# Fitting a minibinder to an Actinomycetaceae TIR domain

A helix-borne tryptophan is the landmark of this site, and the starting binder gathers tyrosine, isoleucine and leucine side chains against it. The target is a TIR domain-containing protein from Actinomycetaceae, possibly just one domain of it. The binder has 64 residues, arranged as an N-terminal loop and two helices. Structures and outcomes here all come from comparing computed models, and nothing is measured.

Target sequence: MSDNIQLFLSWAHDDAKLKESFLKLLKPRLRNARNHVFTWWEDSFILPGEEWKDEILTQLAEADYIVQLISPSFLASDFIRDYEIPGVGEAPLKKTLPVMLVDVPLDGSREFHQIDRRQIYRVLPGEARSYDYLENDPQRNRFVNGFVDAIVARVEGKGGYR

Starting binder, the initial running best: MIPISDLPEDEQQYIHLLALYFAMKAARELPNGSPEEFIARLRELMPQFEEAARERVRELAAAR

Predicted complex (target, then binder):
Amino acid sequence: MSDNIQLFLSWAHDDAKLKESFLKLLKPRLRNARNHVFTWWEDSFILPGEEWKDEILTQLAEADYIVQLISPSFLASDFIRDYEIPGVGEAPLKKTLPVMLVDVPLDGSREFHQIDRRQIYRVLPGEARSYDYLENDPQRNRFVNGFVDAIVARVEGKGGYR
Amino acid sequence: MIPISDLPEDEQQYIHLLALYFAMKAARELPNGSPEEFIARLRELMPQFEEAARERVRELAAAR
């Protein structure tokens, strides 16, 4: 029986159009992945009233991964900066899946809030090129197919992003 | 049960932000602890996270 893997999406509101474009390609491809059932917390139902908070706490304690859509707006967000940086603990964030939605230089000139201690999925290793950089549907489809492969490899314990 | 998409947009955003705070905290802490202890810690922090999420929703609404 395939394991259910719950995903949360983290994104900056200024990126809404690119986010929707990216998810339009990503969600169906994840749904088609063999051996795993991926669900998005954002597609869930909640109880009315105050009980929904306890249900969300339980669901999030069981959550598997956070997909982070990296962009200049994402990294500049006070909300992401304050609540997505690893806390006082020394363990690395093991539940994150960062992907370059919009180009951000990787040359040390930008603050990544330790997100870049884990490899950020992008067009080519060694380059800071992003989903936004790609100009046509075949390139974007290939990018998203590769990201699905990276997610599956990570979930199966085959290392980080390849 | 209510689908989140049926709520007013500000409430959807509030719930998303709150869930994001919880998910990031879980990503940091659950690898080394029990789910039960983690849930207890989140309950203690809930008012702080709710205040932060409500403030952020107001900031986004004011920017429109």

Mutations always refer to the binder.

## The N-terminal loop and the far end of helix 1

I4D is predicted to bind more weakly than the starting design. Binder Ile4, in the N-terminal loop, rests against the target's Trp41, Ser44 and Ile46 and makes a backbone hydrogen bond with Ser44. The aspartate variant has no reliable placement. Burying a charge beside these mostly nonpolar groups is probably costly.

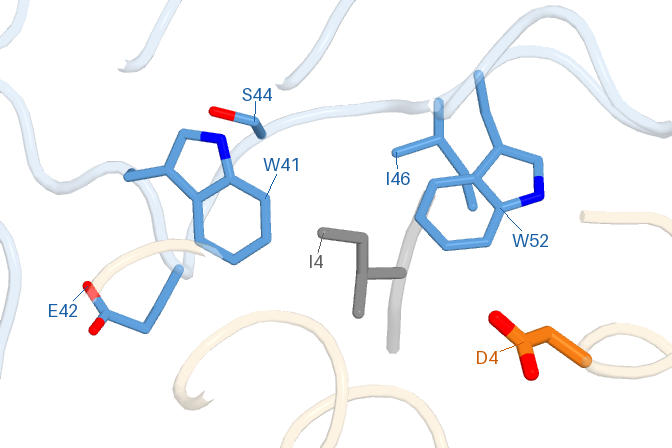
I4D overlaid on the earlier pose near target Trp41, Ser44 and Ile46, with the old side chain gray, the new one orange and target residues blue. Here and below, any dashes link polar atoms that lie close in one sampled model; the text goes by what most predictions agree on, which may be fewer bonds.

The calculation disfavors Q13P, R28N and N32Q together. In helix 1, binder Gln13 touches target His13, while Arg28 lies along the target's Ile85, Pro86 and Leu93 and hydrogen-bonds to the Ile85 backbone. The binder's loop residue Asn32 has no consistent partner. The variant's position is uncertain. Proline may strain the helix and asparagine lacks arginine's reach, but their effects cannot be separated.

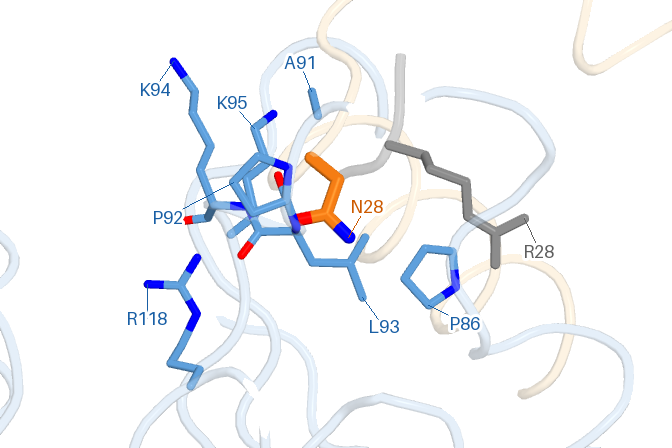
R28N overlaid on the earlier pose, near target Pro86, Leu93 and Lys94.

With E29L, predicted affinity is much higher. Binder Glu29, late in helix 1, has no stable contact, whereas leucine meets the target's Ile85 and Val88. Covering these nonpolar side chains plausibly explains the gain, although the whole binder also moves. Its Ala19 reaches target Ile56 and its Leu20 reaches target Trp11, while its Tyr21 and Ala52 leave target Tyr83. This becomes the running best.

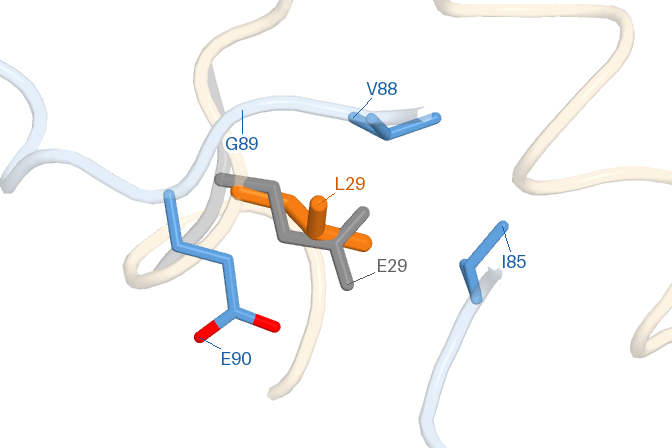
E29L beside target Ile85 and Val88, with the old binder overlaid on the new pose.

## The middle of the helical face

The design combining Y14F, L42F and L45V is predicted to bind far more weakly. Binder Tyr14 in helix 1 lies against the landmark, target Trp52. In helix 2, Leu42 meets target Leu57, and Leu45 meets target Tyr83 and Ile85. The model cannot place the variant with confidence. All the replacements are nonpolar, so shape or the lost hydroxyl may be responsible.

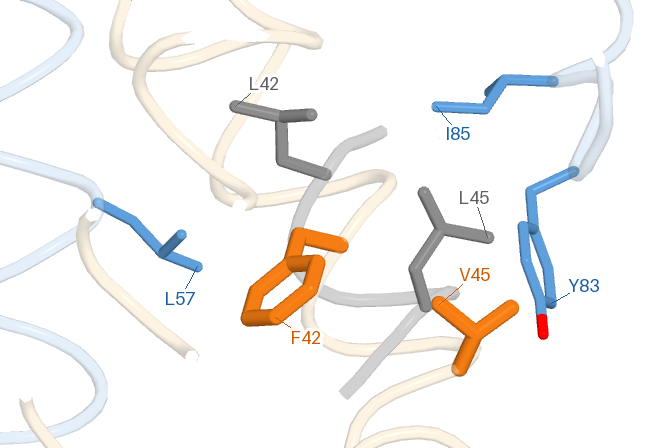
L45V and L42F overlaid on the earlier pose, with target Leu57, Tyr83 and Ile85.

L20Q is disfavored by the calculation. Binder Leu20, midway along helix 1, contacts the target's Ser10 and Trp11. Glutamine hydrogen-bonds to target Ser10 and the backbone of Leu9 and Trp11, and touches Phe79. Elsewhere, binder His16 and Ala27 lose hydrogen bonds to the backbone of target Glu42 and Leu93, respectively. In this setting, the new bonds may not repay those losses and the cost of stripping water from an amide.

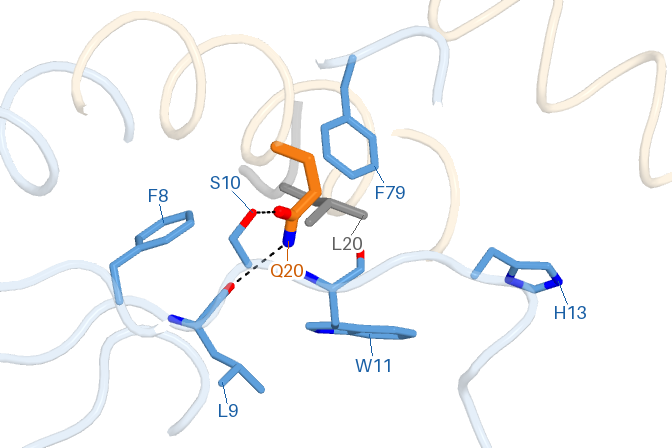
L20Q among target Leu9, Ser10, Trp11 and Phe79.

## The loop alongside target residues 44 to 47

Predicted affinity is lower for I4L. Leucine still touches the target's Ser44 and Ile46, but the backbone hydrogen bond that binder Ile4 makes with Ser44 disappears, as do more distant bonds from binder Lys25 and Ala27. Isoleucine's branch close to the backbone may help hold the loop in an extended shape.

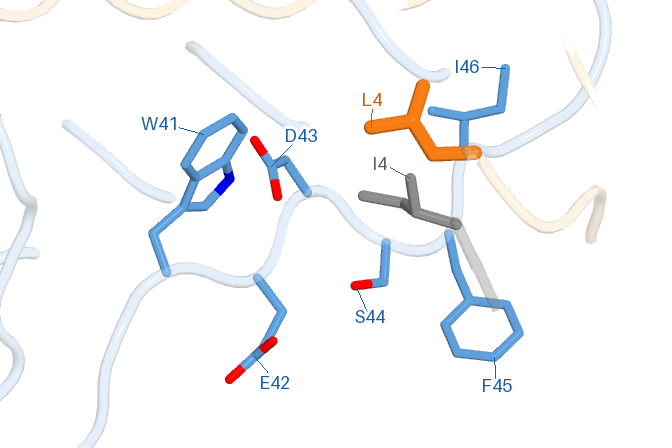
I4L next to target Ser44 and Ile46.

M1R paired with L20Q is predicted to bind more tightly. At the binder's tip, Met1 lies over the target's Phe45, Ile46 and Leu47. Arginine gives up Leu47 but adds a hydrogen bond to the Phe45 backbone and a salt bridge with target Glu55. Binder Gln20 keeps leucine's neighbors and bonds to the backbone of target Leu9 and Trp11. A salt bridge also appears between binder Arg56 and target Asp14. Since L20Q alone is disfavored, arginine seems to tip the balance here, though the salt bridge need not be the reason. Both mutations enter the running best.

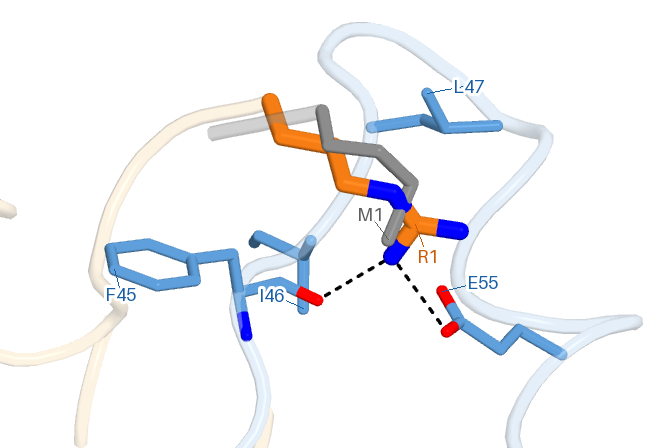
M1R with target Phe45, Ile46, Leu47 and Glu55.

## Later turns of helix 1 and their neighbors

A26E with P31E is strongly disfavored by the calculation. Binder Ala26 in helix 1 sits against target Leu60, and Pro31 in the following loop against target Leu93. No dependable binding arrangement emerges for the variant. Both mutations put a charge where a compact side chain meets a leucine, and either could be the problem.

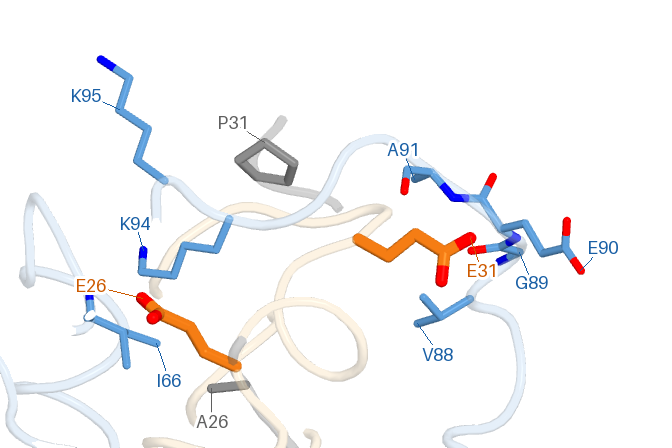
A26E and P31E overlaid on the earlier pose, near target Ile66, Val88 and Lys95.

For M24E, K25L and L42G together, predicted affinity is higher. In helix 1, binder Met24 contacts the target's Phe74, Ser77 and Ile80; glutamate keeps Ile80 but sits close to the like-charged Asp78. Binder Lys25 bonds to the backbone of target Phe79 and Tyr83, whereas leucine only grazes Ile80 and Ile85. In helix 2, glycine retains little of binder Leu42's contact with target Leu57.

These local changes do not explain the gain. Binder Gln13 and His16 do pick up contact with target His13, so the helix may be settling differently. All three mutations are carried forward, with none individually credited.

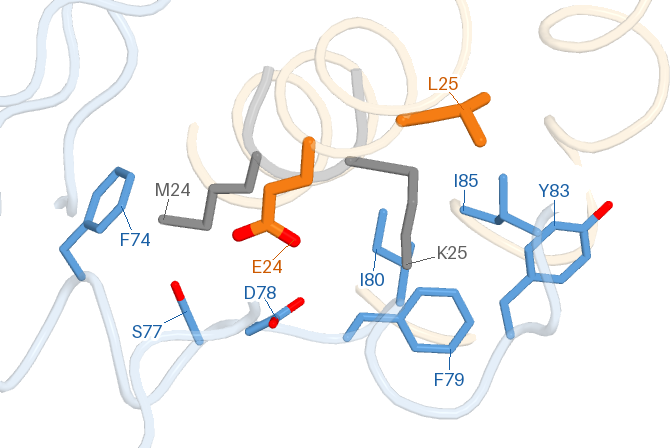
M24E and K25L near target Asp78, Phe79, Ile80 and Tyr83.

## Binder positions 2, 24 and 16

I2V leaves predicted affinity about the same. Either residue in this binder loop position makes a backbone hydrogen bond with target Ile46, a link that seemingly does not need isoleucine's extra carbon. Ile2 stays.

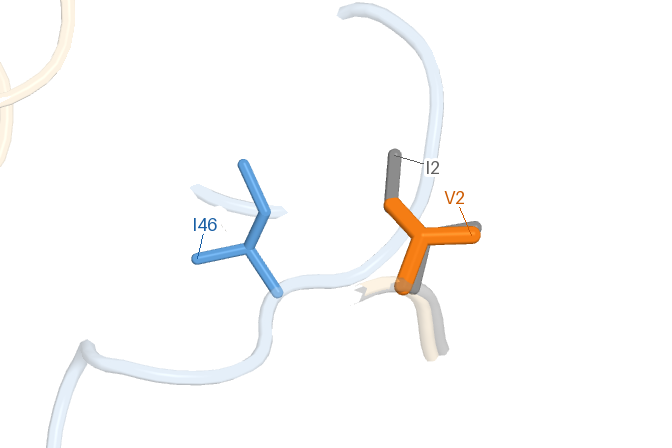
I2V beside target Ile46.

The calculation is essentially indifferent to E24K. Lysine replaces the like-charge pairing of binder Glu24 and target Asp78 with a salt bridge and still touches target Ile80, though binder Arg28 loses its own contact with Ile80. Water may screen the charges enough that their sign matters little. Glu24 remains in the running best.

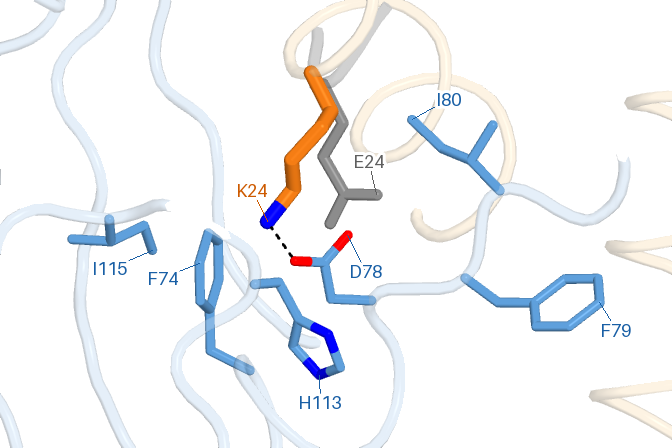
E24K near target Asp78 and Ile80.

H16N is favored by the calculation. Binder His16, in helix 1, touches the target's Trp11, His13 and Asp43 and hydrogen-bonds to Asp43. Asparagine keeps that bond, nestles against target Ala12 and His13, and adds hydrogen bonds to the backbone of Trp11 and His13. A small amide can both donate and accept, and it appears to fit this loop better than the ring does. The running best now includes Asn16.

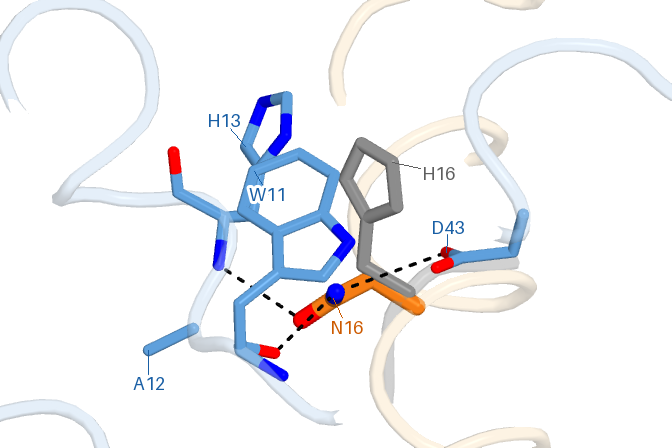
H16N among target Trp11, Ala12, His13 and Asp43.

## The binder's tip

R1M with E24D is predicted to bind about as tightly as the running best. Methionine at the binder's tip loses arginine's salt bridge to target Glu55 and regains target Leu47. Binder Asp24, like glutamate, touches target Ile80 and sits near Asp78. Unless the mutations offset each other, arginine's earlier advantage depends on the surrounding sequence. Neither is kept.

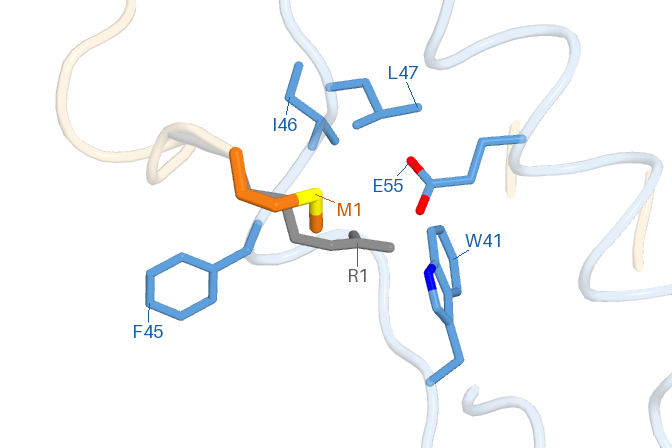
R1M with target Phe45, Ile46, Leu47 and Glu55.

Predicted affinity hardly moves with R1Y. Tyrosine keeps the target's Phe45 and Ile46, adds Leu47, and exchanges the Glu55 salt bridge for a hydrogen bond. Covering this patch apparently does not require a positive charge. Arg1 stays.

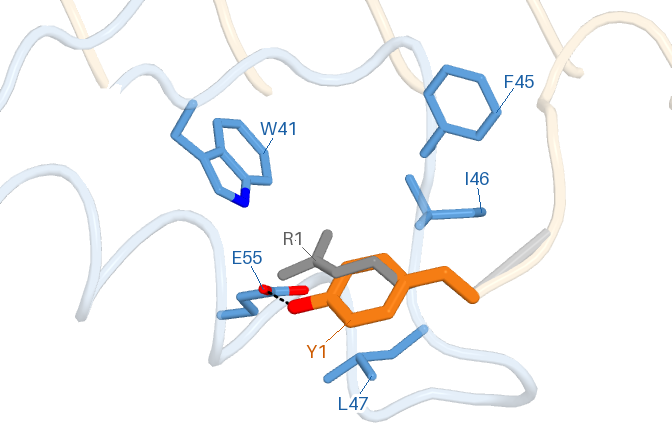
R1Y against target Phe45, Ile46, Leu47 and Glu55.

## The nonpolar pocket and the flanking loops

A23N plus R41Y is predicted to bind much more weakly. Binder Ala23, in helix 1, points into a pocket formed by the target's Phe8, Leu60 and Ile66, and asparagine occupies it without a hydrogen-bond partner on the target. In helix 2, binder Arg41 just brushes target Pro86; tyrosine rests on it and bonds to the backbone of target Glu84. The binder's Glu9 and Gln12 also lose target His13. The buried amide is a plausible cause, but is not tested alone.

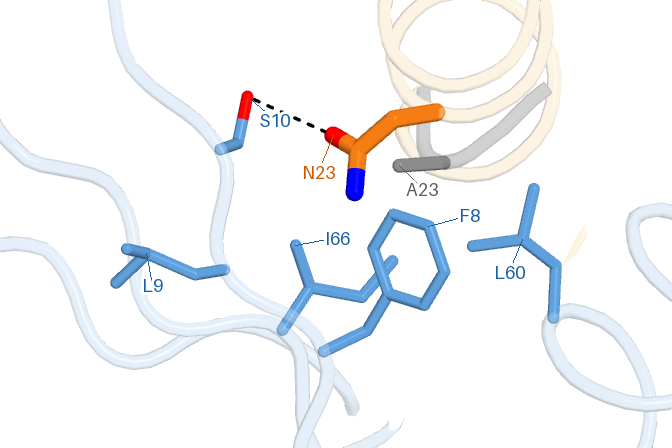
A23N facing target Phe8, Leu60 and Ile66.

The calculation disfavors the combination of I4F, F22Y and R56H. Binder Phe4 keeps the backbone bond with target Ser44 but trades isoleucine's Ile46 contact for target Trp11 and Asp43. In helix 1, Tyr22 meets target Ile56 and Leu57 just as phenylalanine does. In helix 2, His56 touches target Ser77 but lacks arginine's bond to the backbone of target Ala76. Binder Asn16 also loses its bond to target Asp43, perhaps through crowding by the new ring at position 4, though any of the mutations could contribute.

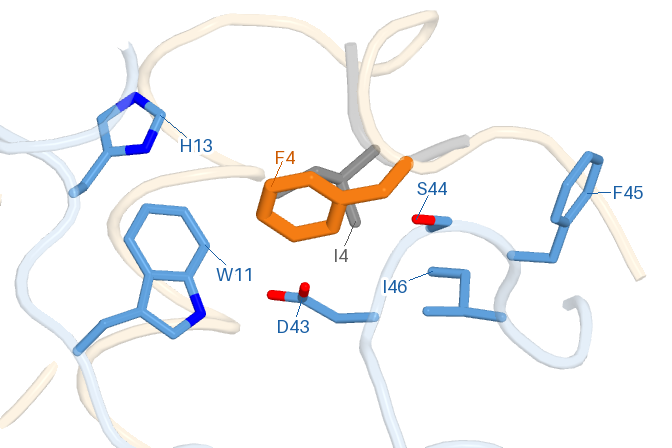
I4F near target Trp11, Asp43, Ser44 and Ile46.

## What the predictions favor

The overall best is the design that adds H16N, and it carries M1R, H16N, L20Q, M24E, K25L, E29L and L42G. Its modelled interface is confident, and it is predicted to bind far more tightly than the start.

Final binder: RIPISDLPEDEQQYINLLAQYFAELAARLLPNGSPEEFIARGRELMPQFEEAARERVRELAAAR

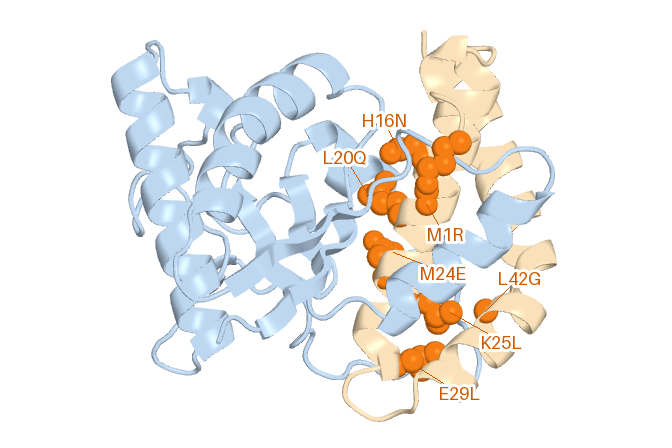
The whole final complex, with the target pale blue, the binder pale orange and side chains that differ from the start as orange spheres.

The predictions favor a nonpolar core bordered by hydrogen bonds to the target's loops. Binder Tyr14, Ile15 and Leu18 cover target Trp52, while Phe22, Phe38 and Met46 cover target Leu57. Binder Ala23 and Ala26 sit against target Leu60 and look best kept small and nonpolar, though the evidence comes from combined mutations.

Around that core, the predictions favor isoleucine at binder position 4, beside target Ser44 and Ile46, and a small amide at 16, bonding to the target's Trp11, His13 and Asp43. Leucine is strongly preferred to glutamate at 29, although it has no steady target contact in the final model. Binder position 1 tolerates varied large side chains, position 2 accepts valine, and position 24 takes either charge.

The changes to avoid are aspartate or leucine at binder position 4 and, more tentatively, polar or charged groups facing the target's Phe8, Leu60 and Ile66. An added salt bridge or hydrogen bond is not enough on its own to raise predicted affinity.